# Side-chain replacements in a minibinder for a Cohnella universal stress protein

The binder covers a largely hydrophobic surface on a universal stress protein from Cohnella, made up of an exposed strand edge, a neighboring helix and the loops around them. The strand offers backbone hydrogen bonds, while the helix offers side chains to pack against.

Target sequence: MIFKHILVPYDGSKSSARALDKAIELVKGNAATQLTVAHVINLQPVVLADMTFAQPDAYQDQVREQGNAIIDKVKEITGDLPLSDVVVLAGSPAQAIIDYAENSDCDLIVMGSRGLSSFKELMVGSVSHNVILHAHIPVMIMK

Starting binder, 64 residues: MTEAELIEKLVKFLLERADNAVLSFAGPGEVIVEVDGKRYREPSTDARIQRVFDENGVPPLYLQ

Computed backbone of the complex, before any changes:
Amino acid sequence: MIFKHILVPYDGSKSSARALDKAIELVKGNAATQLTVAHVINLQPVVLADMTFAQPDAYQDQVREQGNAIIDKVKEITGDLPLSDVVVLAGSPAQAIIDYAENSDCDLIVMGSRGLSSFKELMVGSVSHNVILHAHIPVMIMK
Amino acid sequence: MTEAELIEKLVKFLLERADNAVLSFAGPGEVIVEVDGKRYREPSTDARIQRVFDENGVPPLYLQ
Repeated sequence: MIFKHILVPYDGSKSSARALDKAIELVKGNAATQLTVAHVINLQPVVLADMTFAQPDAYQDQVREQGNAIIDKVKEITGDLPLSDVVVLAGSPAQAIIDYAENSDCDLIVMGSRGLSSFKELMVGSVSHNVILHAHIPVMIMK
Repeated sequence: MTEAELIEKLVKFLLERADNAVLSFAGPGEVIVEVDGKRYREPSTDARIQRVFDENGVPPLYLQ
């Protein structure tokens, strides 16, 4: 299979690192393939007792610092790839990934089967499940 | 079973036996699975998906 634009959701987990390694392997097999690594940050307001609260400033700063560290790490890993890019997306992880893939005409998503949380589908589905179901393009799921 | 439960079972089943799998939804109730360079299209009762599992010594996913 030959892909034109591969999207890799990355959160720093071991599973997402394996997904990135696999996508790099695919890109090195075809120098015309574009690679985008996406990190999603969630700064959505907290809803409590019918009220909506913005996240505290300290929490927002922590999330942005963690995102910057991830971006720097990914740039080191992908820095020698001519058609690579790193983006930060905001919002709900699955929806942000799906929207980006559609808007950028990605033709493959490569992602891990698990994220940083050890608590998976017991929450209303996993990010991977929602991406597989709703992305409408092939999704490669890594062990 | 729900569609979410089916996808989770299928992904878990495939990844216990392979390092990766490619899944694509062609439409409601339709899943395309790629394993070992072969693509299968059809819902859970697809004989082509079953043949891949049989050829790899794996019991039927949807009959468990």

All structures and outcomes here are computed rather than measured, with each replacement's effect inferred from how a prediction model rates the interface.

The binder's first helix lays E3, A4 and I7 across a patch formed by target H129, I132 and L133. Its first strand pairs with the target strand through V139 and I141. Each variant is compared with the working design, the best binder up to that point.

## E to N at position 8

Predicted affinity is essentially unchanged, and E8 stays. This glutamate in the binder's first helix has no steady target contact, and the shorter, neutral asparagine only grazes target V124. Neither appears to contribute much.

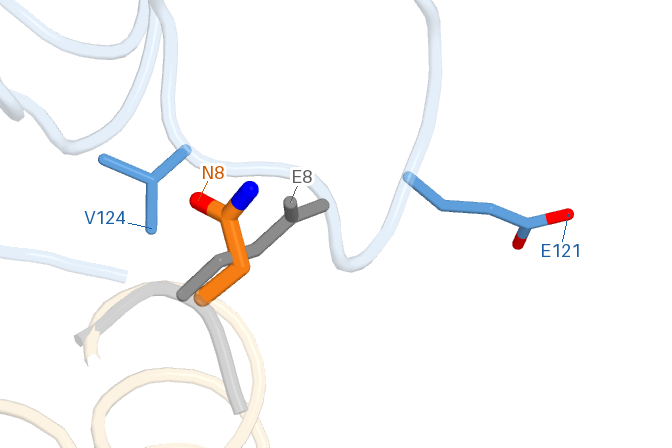
E to N at binder position 8, with the old side chain gray, the new one orange, and target E121 and V124 blue. These views use one predicted model apiece and draw its polar contacts as dashes; the text counts only contacts that most of the models share.

## N to P at position 20

This variant is expected to be a far weaker binder and is set aside. N20, in the binder's first strand, rests against target M140 and M142; with proline, the binder cannot be placed confidently. Proline restricts the backbone and lacks an amide hydrogen, so it probably distorts the pairing strand.

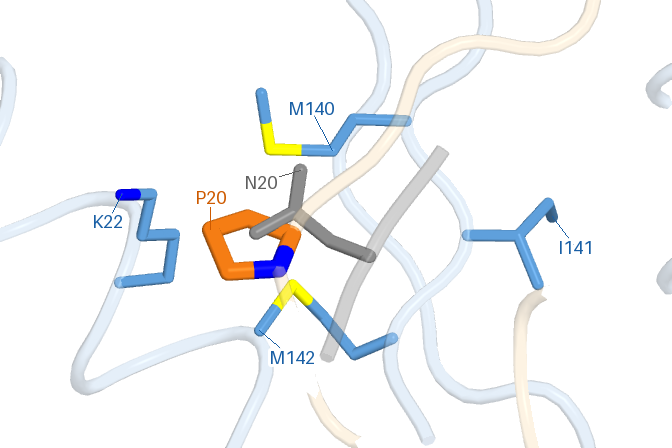
N to P at position 20, overlaid on the earlier pose, with target K22, M140, I141 and M142.

## D to Y at position 19

The calculation strongly disfavors tyrosine, so D19 remains. From the loop before the binder's strand, D19 makes a backbone-to-backbone hydrogen bond with target K143. The variant has no reliable pose. Tyrosine could in principle make the same bond, which suggests that aspartate's size, charge or preferred loop shape matters.

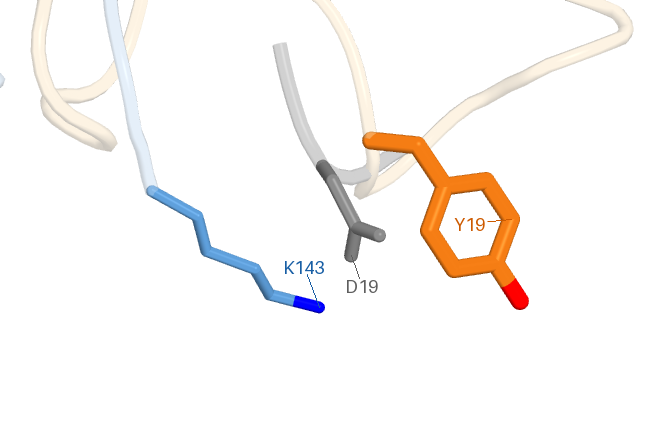
D to Y at position 19, overlaid on the earlier pose beside target K143.

## L to P at position 15

Proline is expected to hurt and is not kept. L15, in the binder's first helix, lies against target K143 and hydrogen-bonds to it through the backbone. The variant's placement is uncertain, plausibly because proline both disrupts the helix and removes leucine's packing.

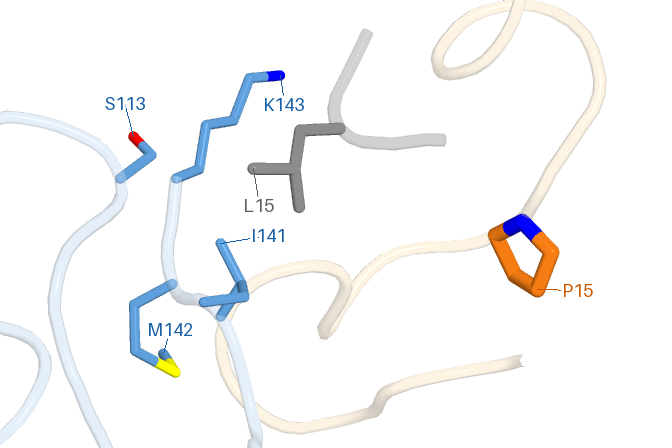
L to P at position 15, overlaid on the earlier pose, with target S113, I141, M142 and K143.

## L to Y at position 23

Predicted affinity is much lower, and leucine stays. Binder L23 joins the two strands through a backbone hydrogen bond with target V139. Tyrosine leaves no dependable arrangement of the complex; its large, polar-tipped ring may not fit while the strands remain paired.

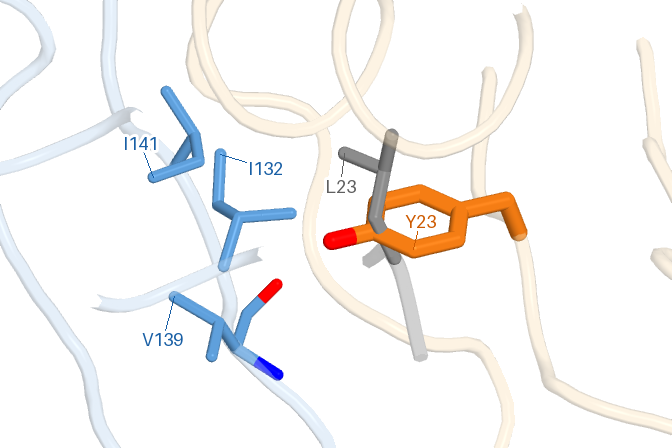
L to Y at position 23, overlaid on the earlier pose, with target I132, V139 and I141.

## L to Y at position 15

The variant is expected to be a weaker binder and is dropped. Leucine's contacts with target K143 give way to an uncertain pose. Tyrosine is far more compatible with a helix than proline is, so side-chain fit probably matters here as well as backbone shape.

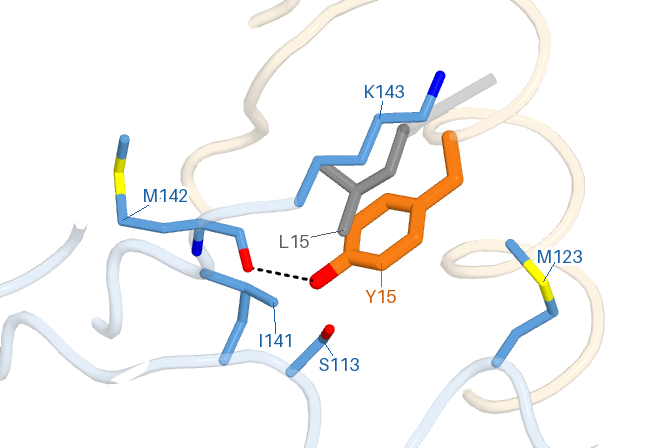
L to Y at position 15, with target S113, M123, I141, M142 and K143.

## F to I at position 25

The calculation has no real preference, so F25 stays. From this binder loop, either side chain packs against target I132 and L133, suggesting that the patch needs a hydrophobic partner but not necessarily a ring. Elsewhere, binder A4 trades its packing against target H129 for a backbone hydrogen bond to it.

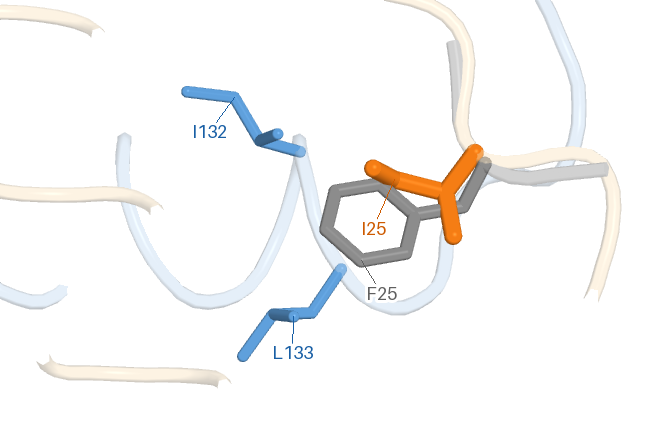
F to I at position 25, with target I132 and L133.

## D to K at position 19

Predicted affinity is lower with lysine, and D19 is retained. Aspartate's backbone bonds to target K143, whereas the variant cannot be positioned reliably. Repulsion between the two lysines is possible but cannot explain the loss with neutral tyrosine. A role for aspartate in shaping the loop would fit both results.

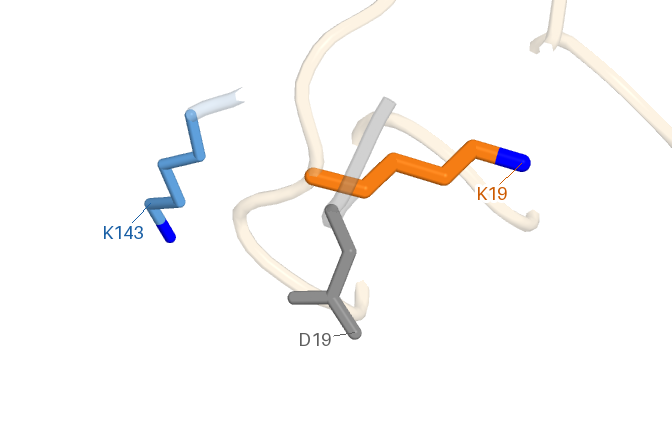
D to K at position 19, overlaid on the earlier pose beside target K143.

## V to I at position 22

This variant is expected to be a stronger binder and becomes the working design. Both residues reach from the binder's strand to target P138 and M140. Isoleucine keeps the beta branching that suits strands and adds one carbon, which may fill the same hydrophobic contact more completely.

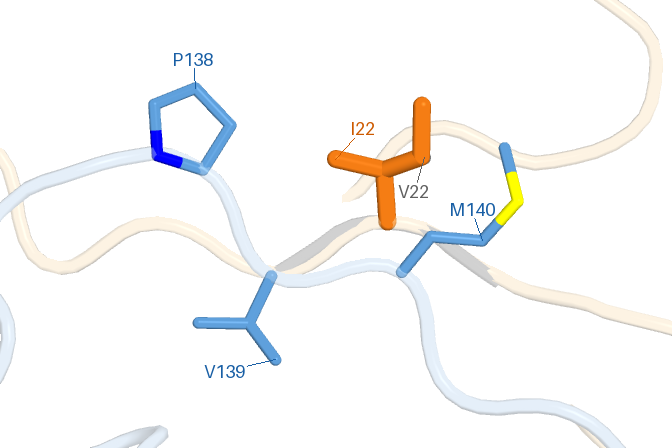
V to I at position 22, with target P138, V139 and M140.

## L to M at position 14

Methionine is disfavored by the calculation, so L14 stays. Neither residue makes steady target contact from this position in the first helix, and the contacts do not explain the loss. Packing within the binder may be involved.

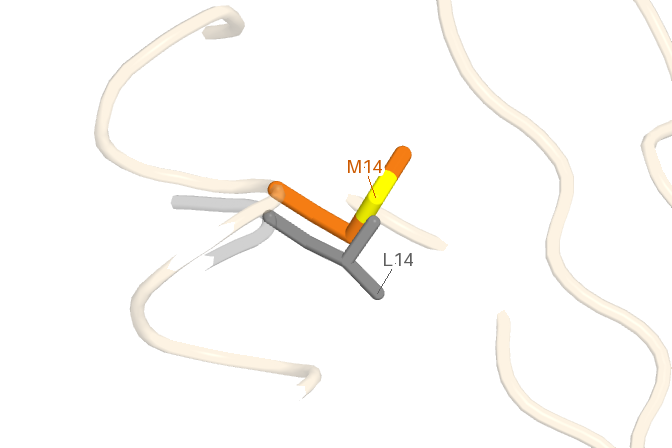
L to M at position 14, with no target residue close enough to draw.

## K to R at position 12

Arginine is expected to make little difference and is not adopted. Lysine, in the binder's first helix, brushes target L122 and M123, while arginine brushes target E121 and L122. The charge is conserved and the contact stays marginal, consistent with the outcome.

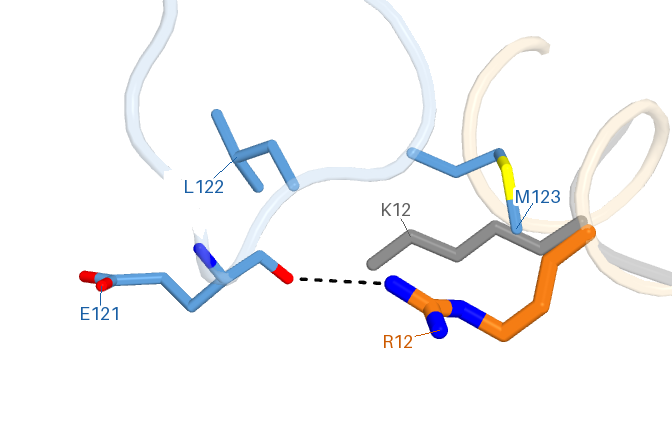
K to R at position 12, with target E121, L122 and M123.

## L to M at position 23

This replacement is expected to hurt greatly and is discarded. Leucine supports backbone pairing with target V139, but methionine yields no trustworthy pose. Since both a flexible nonpolar chain and an aromatic ring fare badly, the position seems to depend on leucine's branched shape.

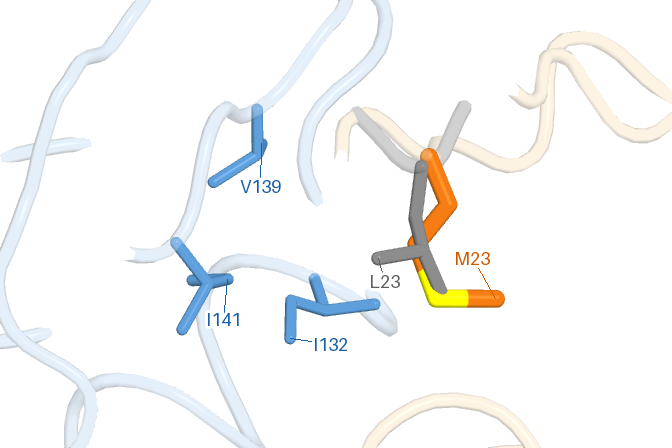
L to M at position 23, with target I132, V139 and I141.

## E to F at position 3

Predicted affinity stays about level, and E3 remains. Near the start of the binder's first helix, glutamate packs against target L133, which phenylalanine only skims. Binder A4 gains packing with target L133 and exchanges packing for a backbone hydrogen bond at target H129. Binder I7 loses its contact with target H129, as does binder I22 with target P138. These shifts may offset one another.

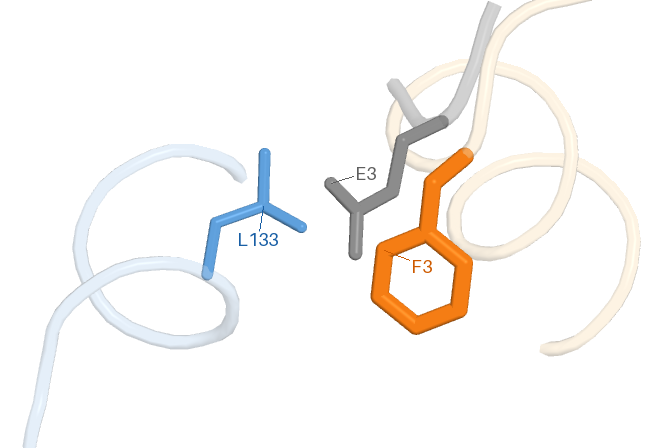
E to F at position 3, with target L133.

## A to P at position 26

The calculation favors proline, which joins I22 in the working design. Neither residue has a steady target contact, so the contacts offer no explanation. Proline may stiffen this binder loop, helping to hold neighboring F25 against the target.

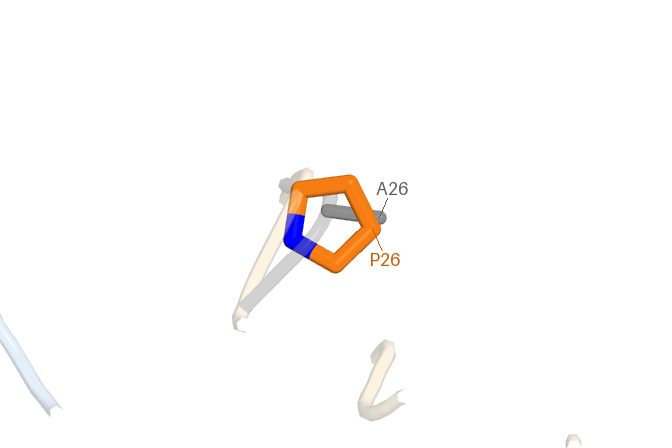
A to P at position 26, with no target residue near enough to show.

## L to K at position 15

Predicted affinity is far lower, so leucine is kept. Where binder L15 packs against target K143, lysine leaves the pose in doubt. Like charges may add a penalty, but the loss of a well-fitting aliphatic side chain is an inference that also covers proline and tyrosine.

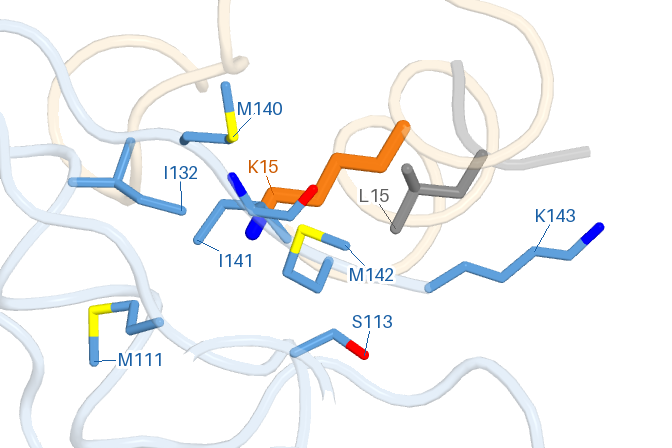
L to K at position 15, overlaid on the earlier pose, with target M111, S113, I132 and M140 through K143.

## R to A at position 48

The variant is expected to be a much stronger binder, and A48 is carried forward. Position 48 lies in the binder's second helix, without steady target contact before or after. Binder F25 does gain a backbone hydrogen bond to target H136. Removing the long, charged side chain may let that binder loop settle differently, though one new bond need not explain so large a gain.

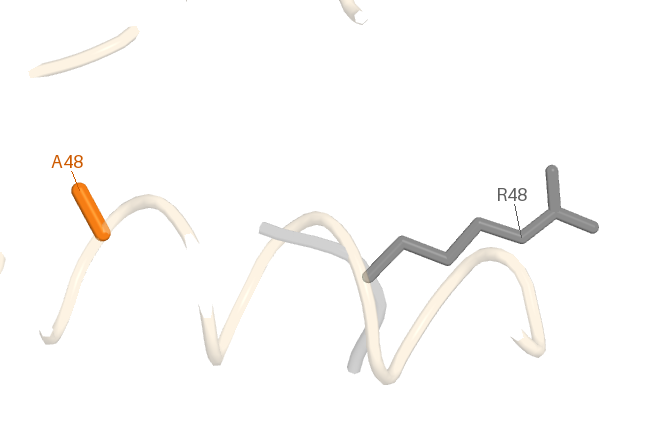
R to A at position 48, with the old binder overlaid on the new pose and no target residue close enough to draw.

## A to L at position 21

Leucine is expected neither to help nor to hurt, and A21 stays. This binder strand position keeps its backbone hydrogen bond with target I141, and leucine adds packing against that residue. Binder E8 also gains packing with target L122 and M123 and a hydrogen bond to the latter's backbone. Additional contacts do not guarantee higher predicted affinity.

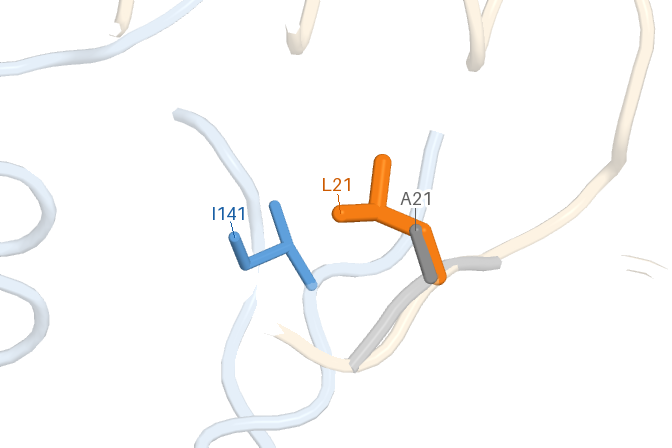
A to L at position 21, with target I141.

## The resulting design

The best design combines V to I at position 22, A to P at position 26 and R to A at position 48. Its predicted affinity is much higher than the starting binder's, and its interface is modelled with confidence.

Final binder: MTEAELIEKLVKFLLERADNAILSFPGPGEVIVEVDGKRYREPSTDAAIQRVFDENGVPPLYLQ

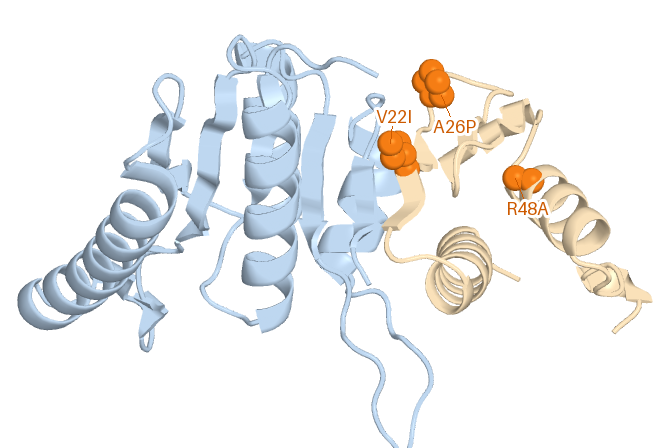
The whole final complex, with the target pale blue, the binder pale orange and side chains that differ from the start as orange spheres.

## What this target wants from a binder

The predictions favor backbone pairing of binder D19, A21 and L23 with target K143, I141 and V139, respectively. Among the residues tried, they prefer aspartate at 19, asparagine at 20, isoleucine at 22 and leucine at 23. Position 21 accepts alanine or leucine, and position 25 accepts phenylalanine or isoleucine against target I132 and L133.

The binder's first helix completes the modelled interface. E3, A4 and I7 cover the target helix, E8 and V11 meet target V124, and K12 forms a salt bridge with target E121. Binder L15 packs against target L122 and K143. Positions 3, 8 and 12 tolerate the replacements tried, whereas 14 and 15 favor leucine. Away from direct contact, proline at 26 and alanine at 48 are preferred.

The predictions argue against proline at 15 or 20, tyrosine or lysine at 15 or 19, tyrosine at 23, and even the seemingly mild methionine at 14 or 23.